The target is the urease accessory protein UreE from Alphaproteobacteria, and the binder is a nanobody. Residues are numbered sequentially along each chain shown, not by an antibody scheme.

Target sequence: MMITLEFEARFLRRKRMLTDCGLPFIVDLPETVSLDAGDAFLLDDGRRVIVRAAAEPVVEIRHKNLAKIAWHIGNRHTPCEIRQDYLVIRRDHVLEDLLVRLGTTLAIAEAPFNPEGGAYGVGRTHGHAH

Starting nanobody, the first working design: QVKLQQSGGGLVQPGGSLRLSCAASESISSVAQMGWYRQAPGNQRELVATINRDYPTYYADSVKGRFTISRDNAKNTVYLQMNNLEPGDTAVYYCNLFLKDSAGKYVNYWGQGTQVTVSS

This is the structural model for those sequences.
């Protein structure tokens, strides 16, 4: 089973949720977590609900020196996805203004957002959900 | 609402040249960024080149030395000069403006697309 969530909805501890097919379940984790795409909830009946990232408004950022740009983004504690040839952030007018002043190439897109530092490798299983 | 009208594509043999044009319906002198993207069938749209108001141009590695972006603020037009064209350059080319809307948010404006085909 799958659940498709925007980034902000992937930061949770306790919430009633619906799978993509409409199956209700309750998340009740011991701590607030940030869910990555590929993470899963283990339901009490042994079924798994796999998290997928929903497409959402993002900014794609290109520059000859991506490491410098990533450093500026990190300085503002902004979640950032690091791709081979570009960076991605969620829409942020203040940071977009900075990025324009830094001479970056920006494009608004609708895409899944999977920021750096969200997991210890591929997919994690989180505690039981009801 | 900015409108972009593209022209200048077509069929060309390998080694040939084309110049793409993108005319904006409003002044481009204050536009923060203008650029060209391309999309081949079955691929994602990719950045080709950009020109910023106050910063050096950017070119994708695959086109460096062969393509040149330029702008003419008096004509509200951005250009892409493409030299030494290769079959891998075959794509629909889109011009793009990136500027603030009336609410102060950055938005993309896209041209309609221009087919470029490189084949013998």
């Amino acid at each position: 089973m799958m659940i498709t969530l925007e980034f902000e909805a992937r930061f949770l501890r306790r919430k009633r949720m619906l799978t993509d097919c409409g199956l209700p379940f309750i998340v009740d984790l011991p701590e607030t977590v940030s869910l990555d795409a590929g993470d899963a909830f283990l339901l009490d009946d042994g079924r798994r609900v796999i998290v997928r990232a929903a497409a959402e408004p993002v900014v794609e950022i290109r520059h000859k020196n991506l490491a410098k740009i990533a450093w500026h983004i990190g300085n503002r504690h902004t979640p950032c996805e690091i791709r081979q040839d570009y960076l991605v952030i969620r829409r942020d007018h203040v940071l977009e203004d900075l990025l324009v002043r830094l001479g970056t190439t920006l494009a608004i897109a609708e895409a899944p957002f999977n920021p750096e530092g969200g997991a210890y490798g591929v997919g994690r299983t989180h505690g039981h959900a009801h | 609402q900015v409108k972009l009208q593209q022209s200048g594509g077509g069929l060309v043999q390998p080694g040939g040249s084309l110049r793409l044009s993108c005319a904006a319906s409003e002044s481009i002198s204050s536009v923060a960024q203008m650029g060209w993207y391309r999309q081949a069938p079955g691929n994602q749209r990719e950045l080709v080149a950009t020109i910023n108001r106050d910063y050096p141009t950017y070119y994708a590695d695959s086109v460096k030395g062969r393509f040149t972006i330029s702008r003419d603020n008096a004509k509200n037009t951005v250009y892409l000069q493409m030299n030494n064209l290769e079959p891998g350059d075959t794509a629909v080319y889109y011009c793009n403006l990136f500027l603030k809307d009336s609410a102060g948010k950055y938005v993309n404006y896209w041209g309609q697309g221009t087919q470029v085909t490189v084949s013998s």

Every structure and every outcome described here was computed by a model, and none was measured in an experiment.

## Candidate 1: T50S and F98P

In this model, T50S in CDR2 and F98P in CDR3 together appeared to leave the binder worse at binding the target. In the working design, the binder's T50 hydrogen-bonded to and packed against the target's T105, while the binder's F98 lay against the target's L106 and I108. The model could not place S50 or P98 reliably, so their new contacts are unknown. One plausible reason is that proline offers less side chain than phenylalanine for covering two greasy target residues. The two substitutions were not separated, and the working design stayed as it was.

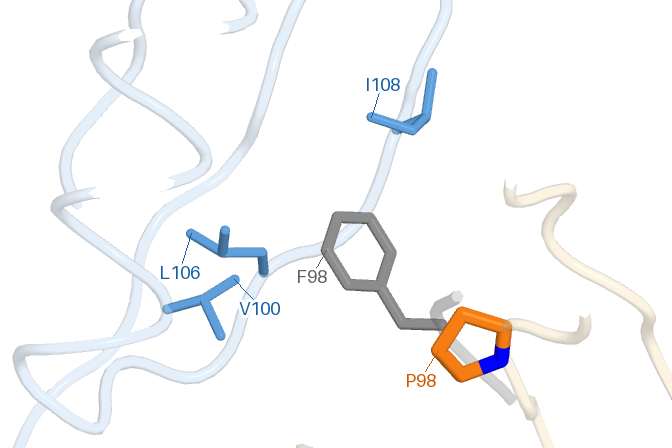
F98P is laid onto the earlier design's pose, with the old side chain in gray, the new one in orange and the target's V100, L106 and I108 in blue. These views use one predicted model apiece and draw its polar contacts as dashes; the text counts only contacts that most of the models share.

## Candidate 2: Y55R and F98R

Y55R in CDR2 and F98R in CDR3 were evaluated together, and the result was predicted to be a far looser binder of the target than the working design. The binder's Y55 had hydrogen-bonded to the backbone of the target's R101 and packed on the target's R101 and G103. F98 had covered the target's L106 and I108. Neither arginine received a trustworthy placement. The likeliest problem is charge: R98 would bring a positive group to a nonpolar patch, and R55 would bring one near the target's own arginine. The pair was dropped.

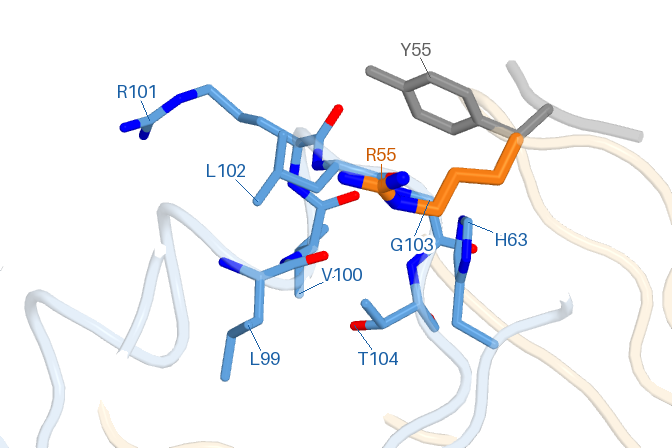
Y55R is laid onto the earlier design's pose, near the target's R101, G103 and neighboring residues.

## Candidate 3: T50E, Y55K and Y106G

Entry type: variant. Change: T50E and Y55K in CDR2, with Y106G in CDR3. Predicted verdict: strongly destabilizing for binding. Before the change, the binder's T50 held the target's T105, and Y55 touched the target's R101 and G103. Y106 did more: its backbone hydrogen-bonded to the target's R91, and its side chain packed on E96, D97 and V100 of the target and hydrogen-bonded to D97. None of the three new residues could be placed with confidence. Glycine has no side chain, so it probably could not replace what the tyrosine did at position 106, though the shares of E50 and K55 remain unknown. The working design was kept.

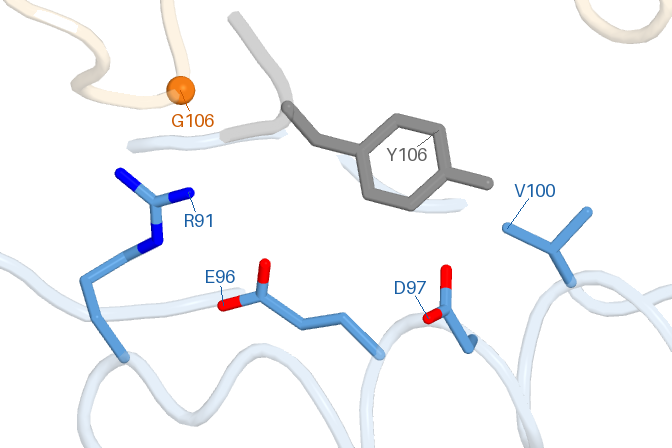
Y106G is laid onto the earlier design's pose, beside the target's R91, E96, D97 and V100.

## Candidate 4: Y55G

This was the binder carrying Y55G alone, in CDR2, and it was predicted to outperform the working design in binding the target. The tyrosine's hydrogen bond to the backbone of the target's R101 disappeared, as did its packing on R101 and G103, and G55 made no steady contact with the target. Elsewhere, the binder's N108 lost its packing on the target's I108, and the binder's D61 came close to the target's D85, which carries the same charge. None of this explains a gain, so the contacts leave the reason open. Y55G was carried forward into the working design.

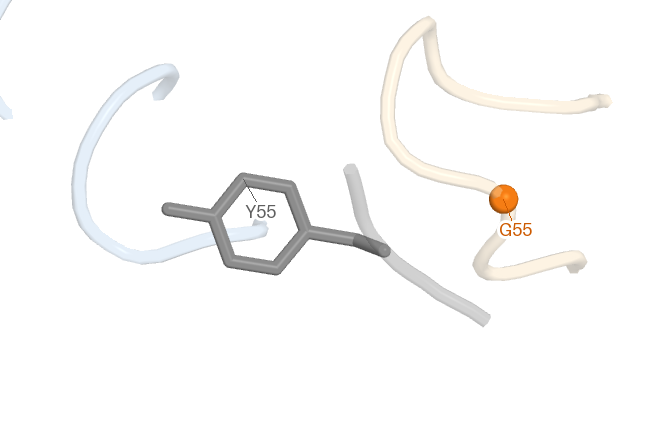
Y55G is shown with the old binder laid onto the new pose, where no target residue is close enough to be drawn.

## Candidate 5: Y58T and Y106M

Here is what Y58T in CDR2 and Y106M in CDR3 did to this binder: they lowered its predicted affinity. The binder's Y58 had hydrogen-bonded to the target's R62 and packed on R62 and T105; T58 kept only the packing on T105. At position 106, methionine still packed on the target's D97 but lost the hydrogen bonds to R91 and D97 and the packing on E96 and V100. New contacts appeared from the binder's A32 to the target's V100 and from Y37 to I108, while T50 lost its hydrogen bond to the target's T105. Both new side chains lack the tyrosine's aromatic ring and hydroxyl, which may have mattered. The pair was not adopted.

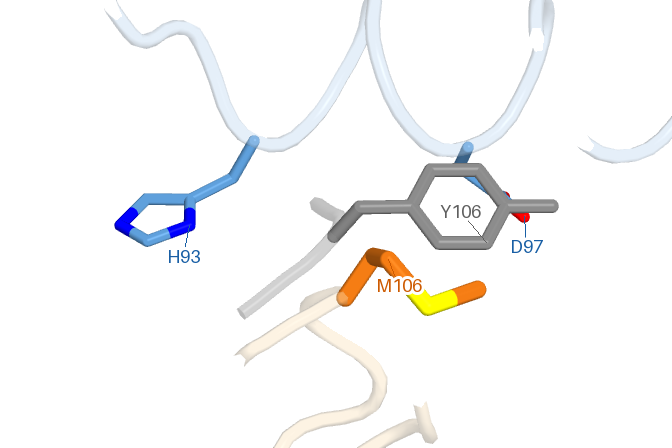
Y106M is shown with the old binder laid onto the new pose, near the target's H93 and D97.

## Candidate 6: Y58V

On the matter of Y58V, a single substitution in CDR2, predicted binding suffered. The binder's valine still packed on the target's R62 and T105, but the tyrosine's hydrogen bond to R62 was gone. The binder's N108 regained its packing on the target's I108, which evidently did not make up the difference. Valine is smaller and has no aromatic ring, so it may have covered this patch less well even though it touched the same residues. The working design kept Y58.

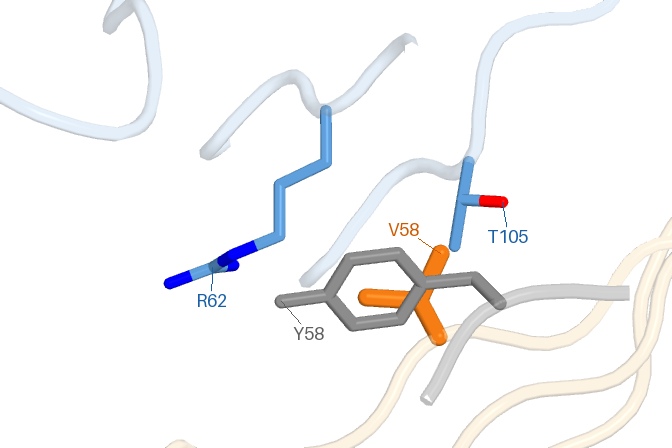
Y58V is shown against the target's R62 and T105.

## Candidate 7: F98L and N108Q

In this model, F98L and N108Q, both in CDR3, together appeared to leave the binder better at binding the target. The binder's L98 packed on the same target residues as the phenylalanine had, L106 and I108. N108 had come only marginally close to the target's I108, whereas Q108 packed on it. Glutamine is longer than asparagine, which may have helped it reach. The binder's Y58 lost its hydrogen bond to the target's R62, yet the candidate still came out ahead. The two substitutions cannot be credited separately, and both entered the working design.

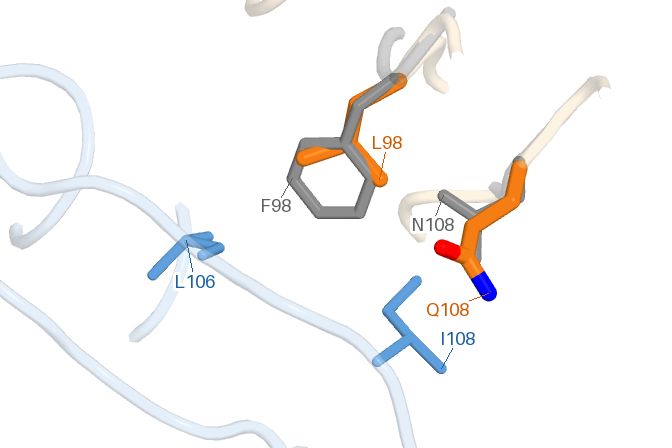
F98L and N108Q are shown together at the target's L106 and I108.

## Candidate 8: N52L

N52L, in CDR2, was evaluated alone, and the resulting binder was predicted to be about as tight a binder of the target as the working design. The binder's N52 had hydrogen-bonded to the backbone of the target's T104; L52 packed on the target's G103 instead. A polar contact was exchanged for a nonpolar one, and the two may have roughly balanced. The working design kept its asparagine.

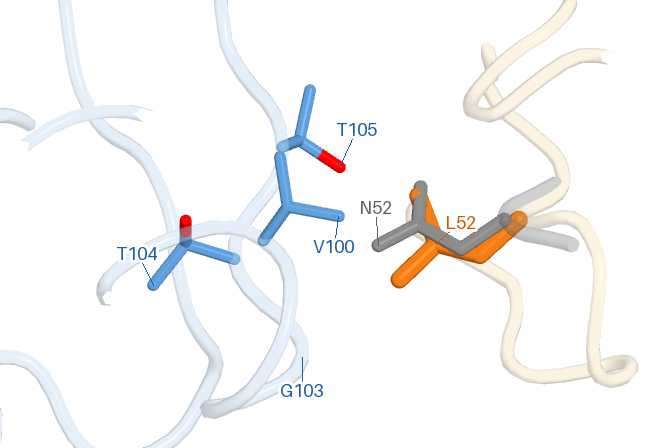
N52L is shown near the target's V100, G103, T104 and T105.

## Candidate 9: T50N and K105H

Entry type: variant. Change: T50N in CDR2 and K105H in CDR3. Predicted verdict: roughly neutral for binding. The binder's N50 kept both the hydrogen bond to the target's T105 and the packing on it, and H105 still packed on the target's H93, as the lysine had. Around them, the binder's Q33 gained a hydrogen bond to the backbone of the target's T104, L47 packed on T105, and Y58 moved its packing from T105 to H63. Asparagine is polar and modest in size, like threonine, which may be why position 50 tolerated it. Neither substitution was carried forward.

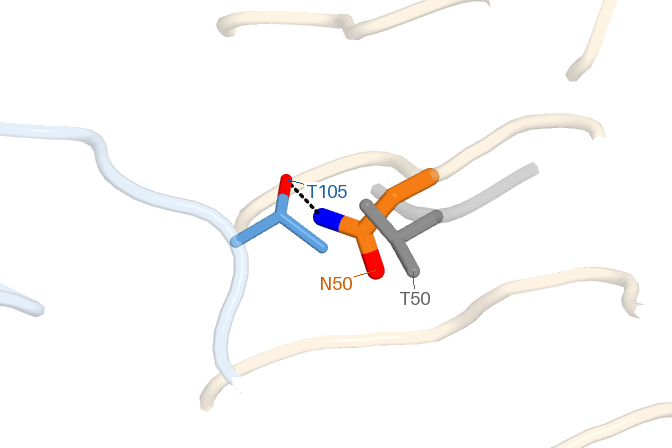
T50N is shown beside the target's T105.

## Candidate 10: K105R

This binder carried K105R, in CDR3, and was predicted to match the working design closely in binding the target. The binder's arginine packed on the target's H93 just as the lysine had, although L98 lost its packing on the target's L106. Lysine and arginine are both long and positively charged, so a similar result is unsurprising. The working design was unchanged.

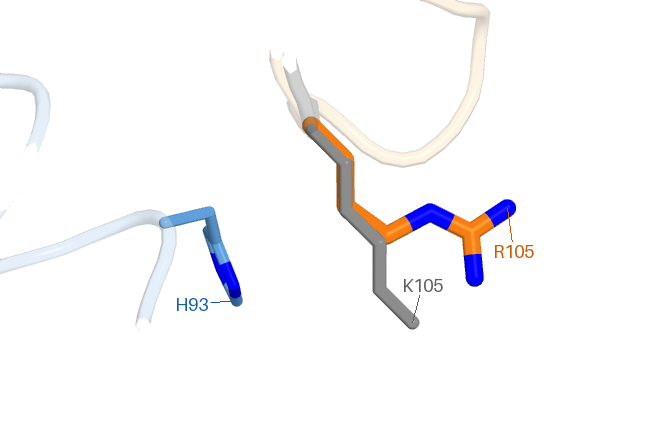
K105R is shown against the target's H93.

## Candidate 11: V107Q

Here is what V107Q, in CDR3, did to this binder: it left predicted affinity about where it was. The binder's V107 had made only a marginal approach to the target's I108, and Q107 made no steady contact at all. With so little touching the target beforehand, there was probably little to lose. The valine stayed.

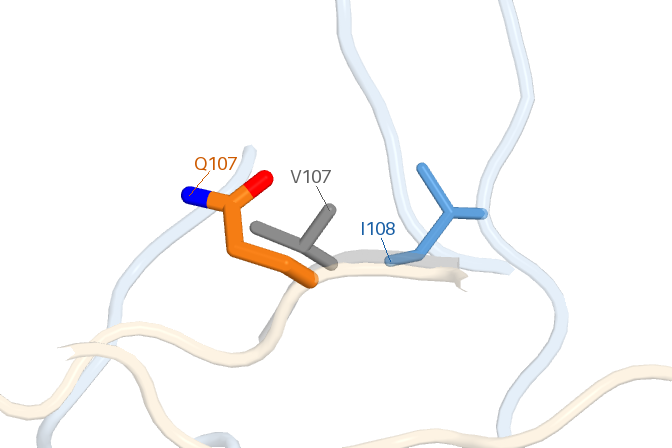
V107Q is shown near the target's I108.

## Candidate 12: Q33L and K100N

On the matter of Q33L in CDR1 with K100N in CDR3, predicted binding suffered. The binder's Q33 had packed on the target's T105 and hydrogen-bonded to the backbone of L106; L33 packed on both residues but lost the hydrogen bond. K100 had formed a salt bridge with the target's D97, while N100 had no steady contact. New contacts from the binder's A32 and N52 to the target's V100, and from N52 to G103, did not compensate. Asparagine is uncharged and cannot form that salt bridge, a likely part of the loss, though Q33L may share it. Both were dropped.

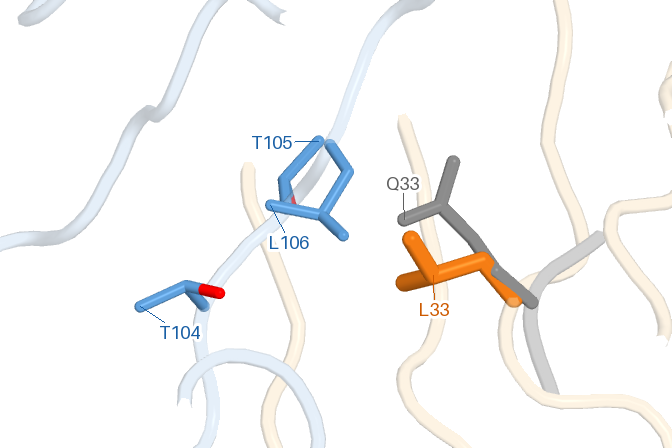
Q33L is shown near the target's T104, T105 and L106.

## Candidate 13: Q33F and Y106W

In this model, Q33F in CDR1 and Y106W in CDR3 together appeared to leave the binder far worse at binding the target. The binder's F33 packed on the target's T105 and L106 but lost the hydrogen bond to the backbone of L106, since its side chain has no polar group. W106 kept most of the tyrosine's contacts, losing only the packing on the target's D97. Elsewhere, N52 lost its hydrogen bond to the target's T104 and Y58 its packing on T105, while Q108 gained a hydrogen bond to the backbone of I108. These changes do not fully account for so large a predicted drop. The working design stood.

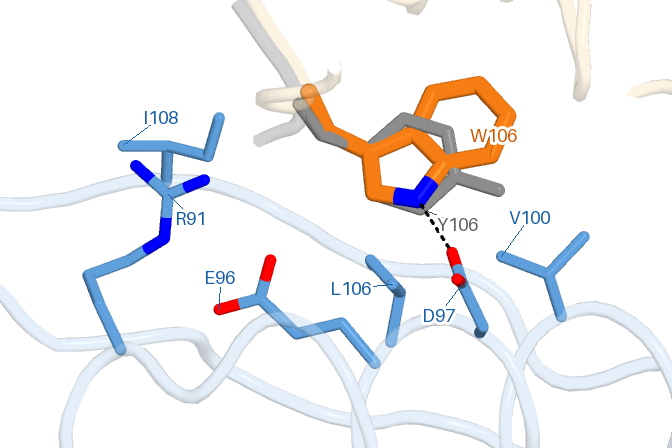
Y106W is shown among the target's R91, E96, D97, V100, L106 and I108.

## Candidate 14: V31A, N52L and Y58W

V31A in CDR1 was evaluated with N52L and Y58W in CDR2, and the result was predicted to be a tighter binder of the target than the working design. Position 31 had no steady contact before or after. The binder's L52 replaced the hydrogen bond to the target's T104 with packing on G103 and T104. W58 packed on the target's R62 and T105, as the tyrosine had, and the binder's A32 newly packed on V100. Tryptophan's larger aromatic surface may have helped. N52L alone had been about neutral, but V31A and Y58W were never separated. All three joined the working design.

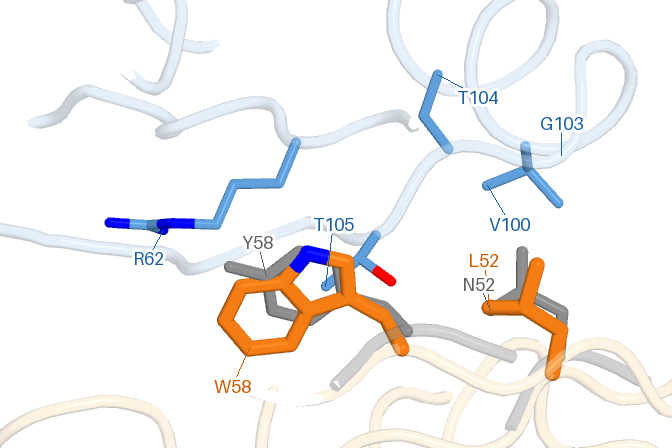
N52L and Y58W are shown with the target's R62, V100, G103, T104 and T105.

## Candidate 15: T50S, Y106L and Q108L

Entry type: variant. Change: T50S in CDR2, with Y106L and Q108L in CDR3. Predicted verdict: destabilizing for binding. The binder's S50 kept its hydrogen bond to the target's T105 but lost the packing. L106 kept the backbone hydrogen bond to the target's R91 and the packing on V100, but lost E96 and every contact with D97. L108 still packed on I108. Small gains from the binder's Q33, Y37 and L47 did not offset this. Leucine has no polar group to offer D97, a probable contributor among three untested shares. The working design was retained.

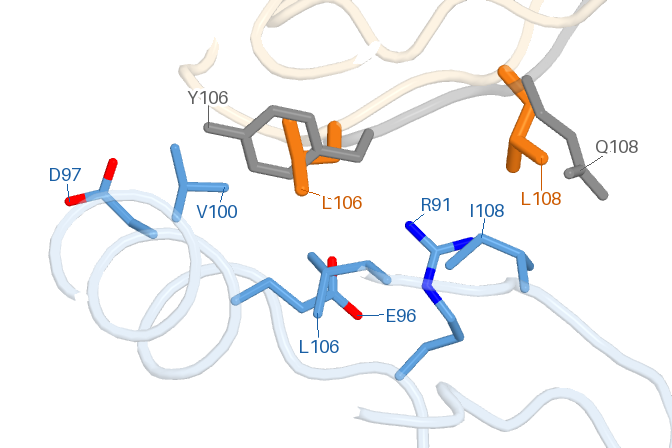
Y106L and Q108L are shown near the target's R91, E96, D97, V100, L106 and I108.

## Candidate 16: Q33R and T50Y

This binder carried Q33R in CDR1 and T50Y in CDR2, and was predicted to fall far below the working design in binding the target. The whole pose shifted. The binder's R33 hydrogen-bonded to the backbone of the target's V100 and T104 instead of L106, and Y50 left the target's T105 for R101 and G103. The binder's D54 even gained a salt bridge with the target's R101, while A32 lost V100 and L52 lost G103 and T104. Both new side chains are bulkier, which may have forced the shift. New contacts alone did not rescue the prediction, and neither substitution was kept.

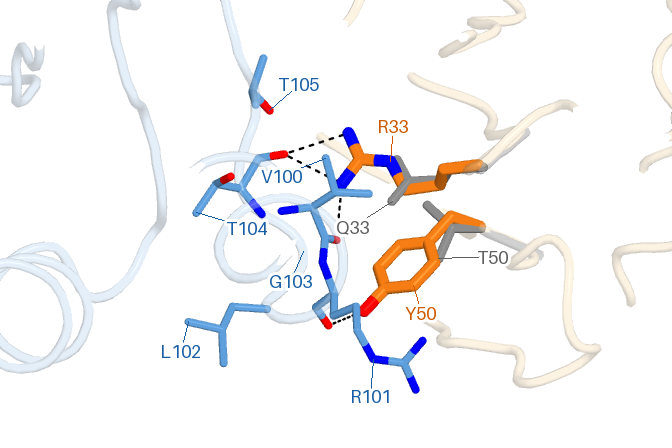
Q33R and T50Y are shown with the old binder laid onto the new pose, near the target's V100 to T105.

## The best design and what this target wants

The best design overall was candidate 14, predicted to bind far better than the starting nanobody. It carries V31A, N52L, Y55G, Y58W, F98L and N108Q.

Final sequence: QVKLQQSGGGLVQPGGSLRLSCAASESISSAAQMGWYRQAPGNQRELVATILRDGPTWYADSVKGRFTISRDNAKNTVYLQMNNLEPGDTAVYYCNLLLKDSAGKYVQYWGQGTQVTVSS

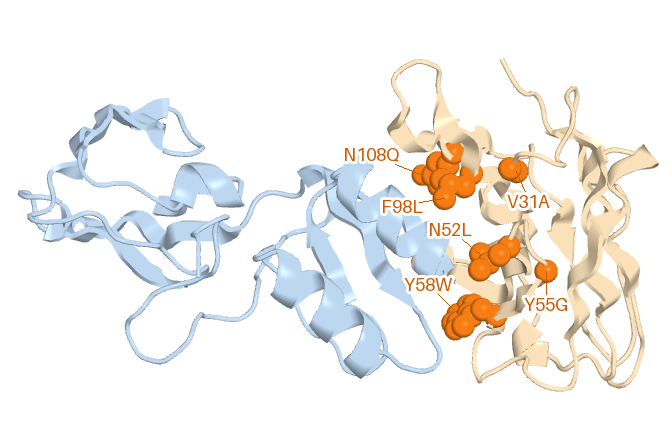
The whole final complex is shown with the target in pale blue, the binder in pale orange and the side chains that differ from the start as orange spheres.

The predictions favor keeping the binder's Y106, which meets the target's R91, E96, D97 and V100. Glycine, methionine, leucine and tryptophan there all appeared in losing candidates, though never alone. They also favor a positive charge at position 100 to pair with the target's D97, and glutamine at 33 to reach the backbone of L106, with the same caution about combined substitutions.

Position 50 seems to want a modest polar side chain facing the target's T105: threonine or asparagine served, while glutamate and tyrosine appeared in large predicted losses. Position 58 seems to want a broad aromatic over the target's R62 and T105. Valine alone was worse there, and tryptophan came within a winning trio.

Opposite the target's L106 and I108, leucine at 98 and glutamine at 108 arrived together in a winning pair, while proline and arginine at 98 fell in losing ones. Position 55 favored glycine over tyrosine, for reasons the contacts do not show, and a positive charge there, near the target's R101, looks risky. Positions 52, 105 and 107 appear forgiving of the changes tried.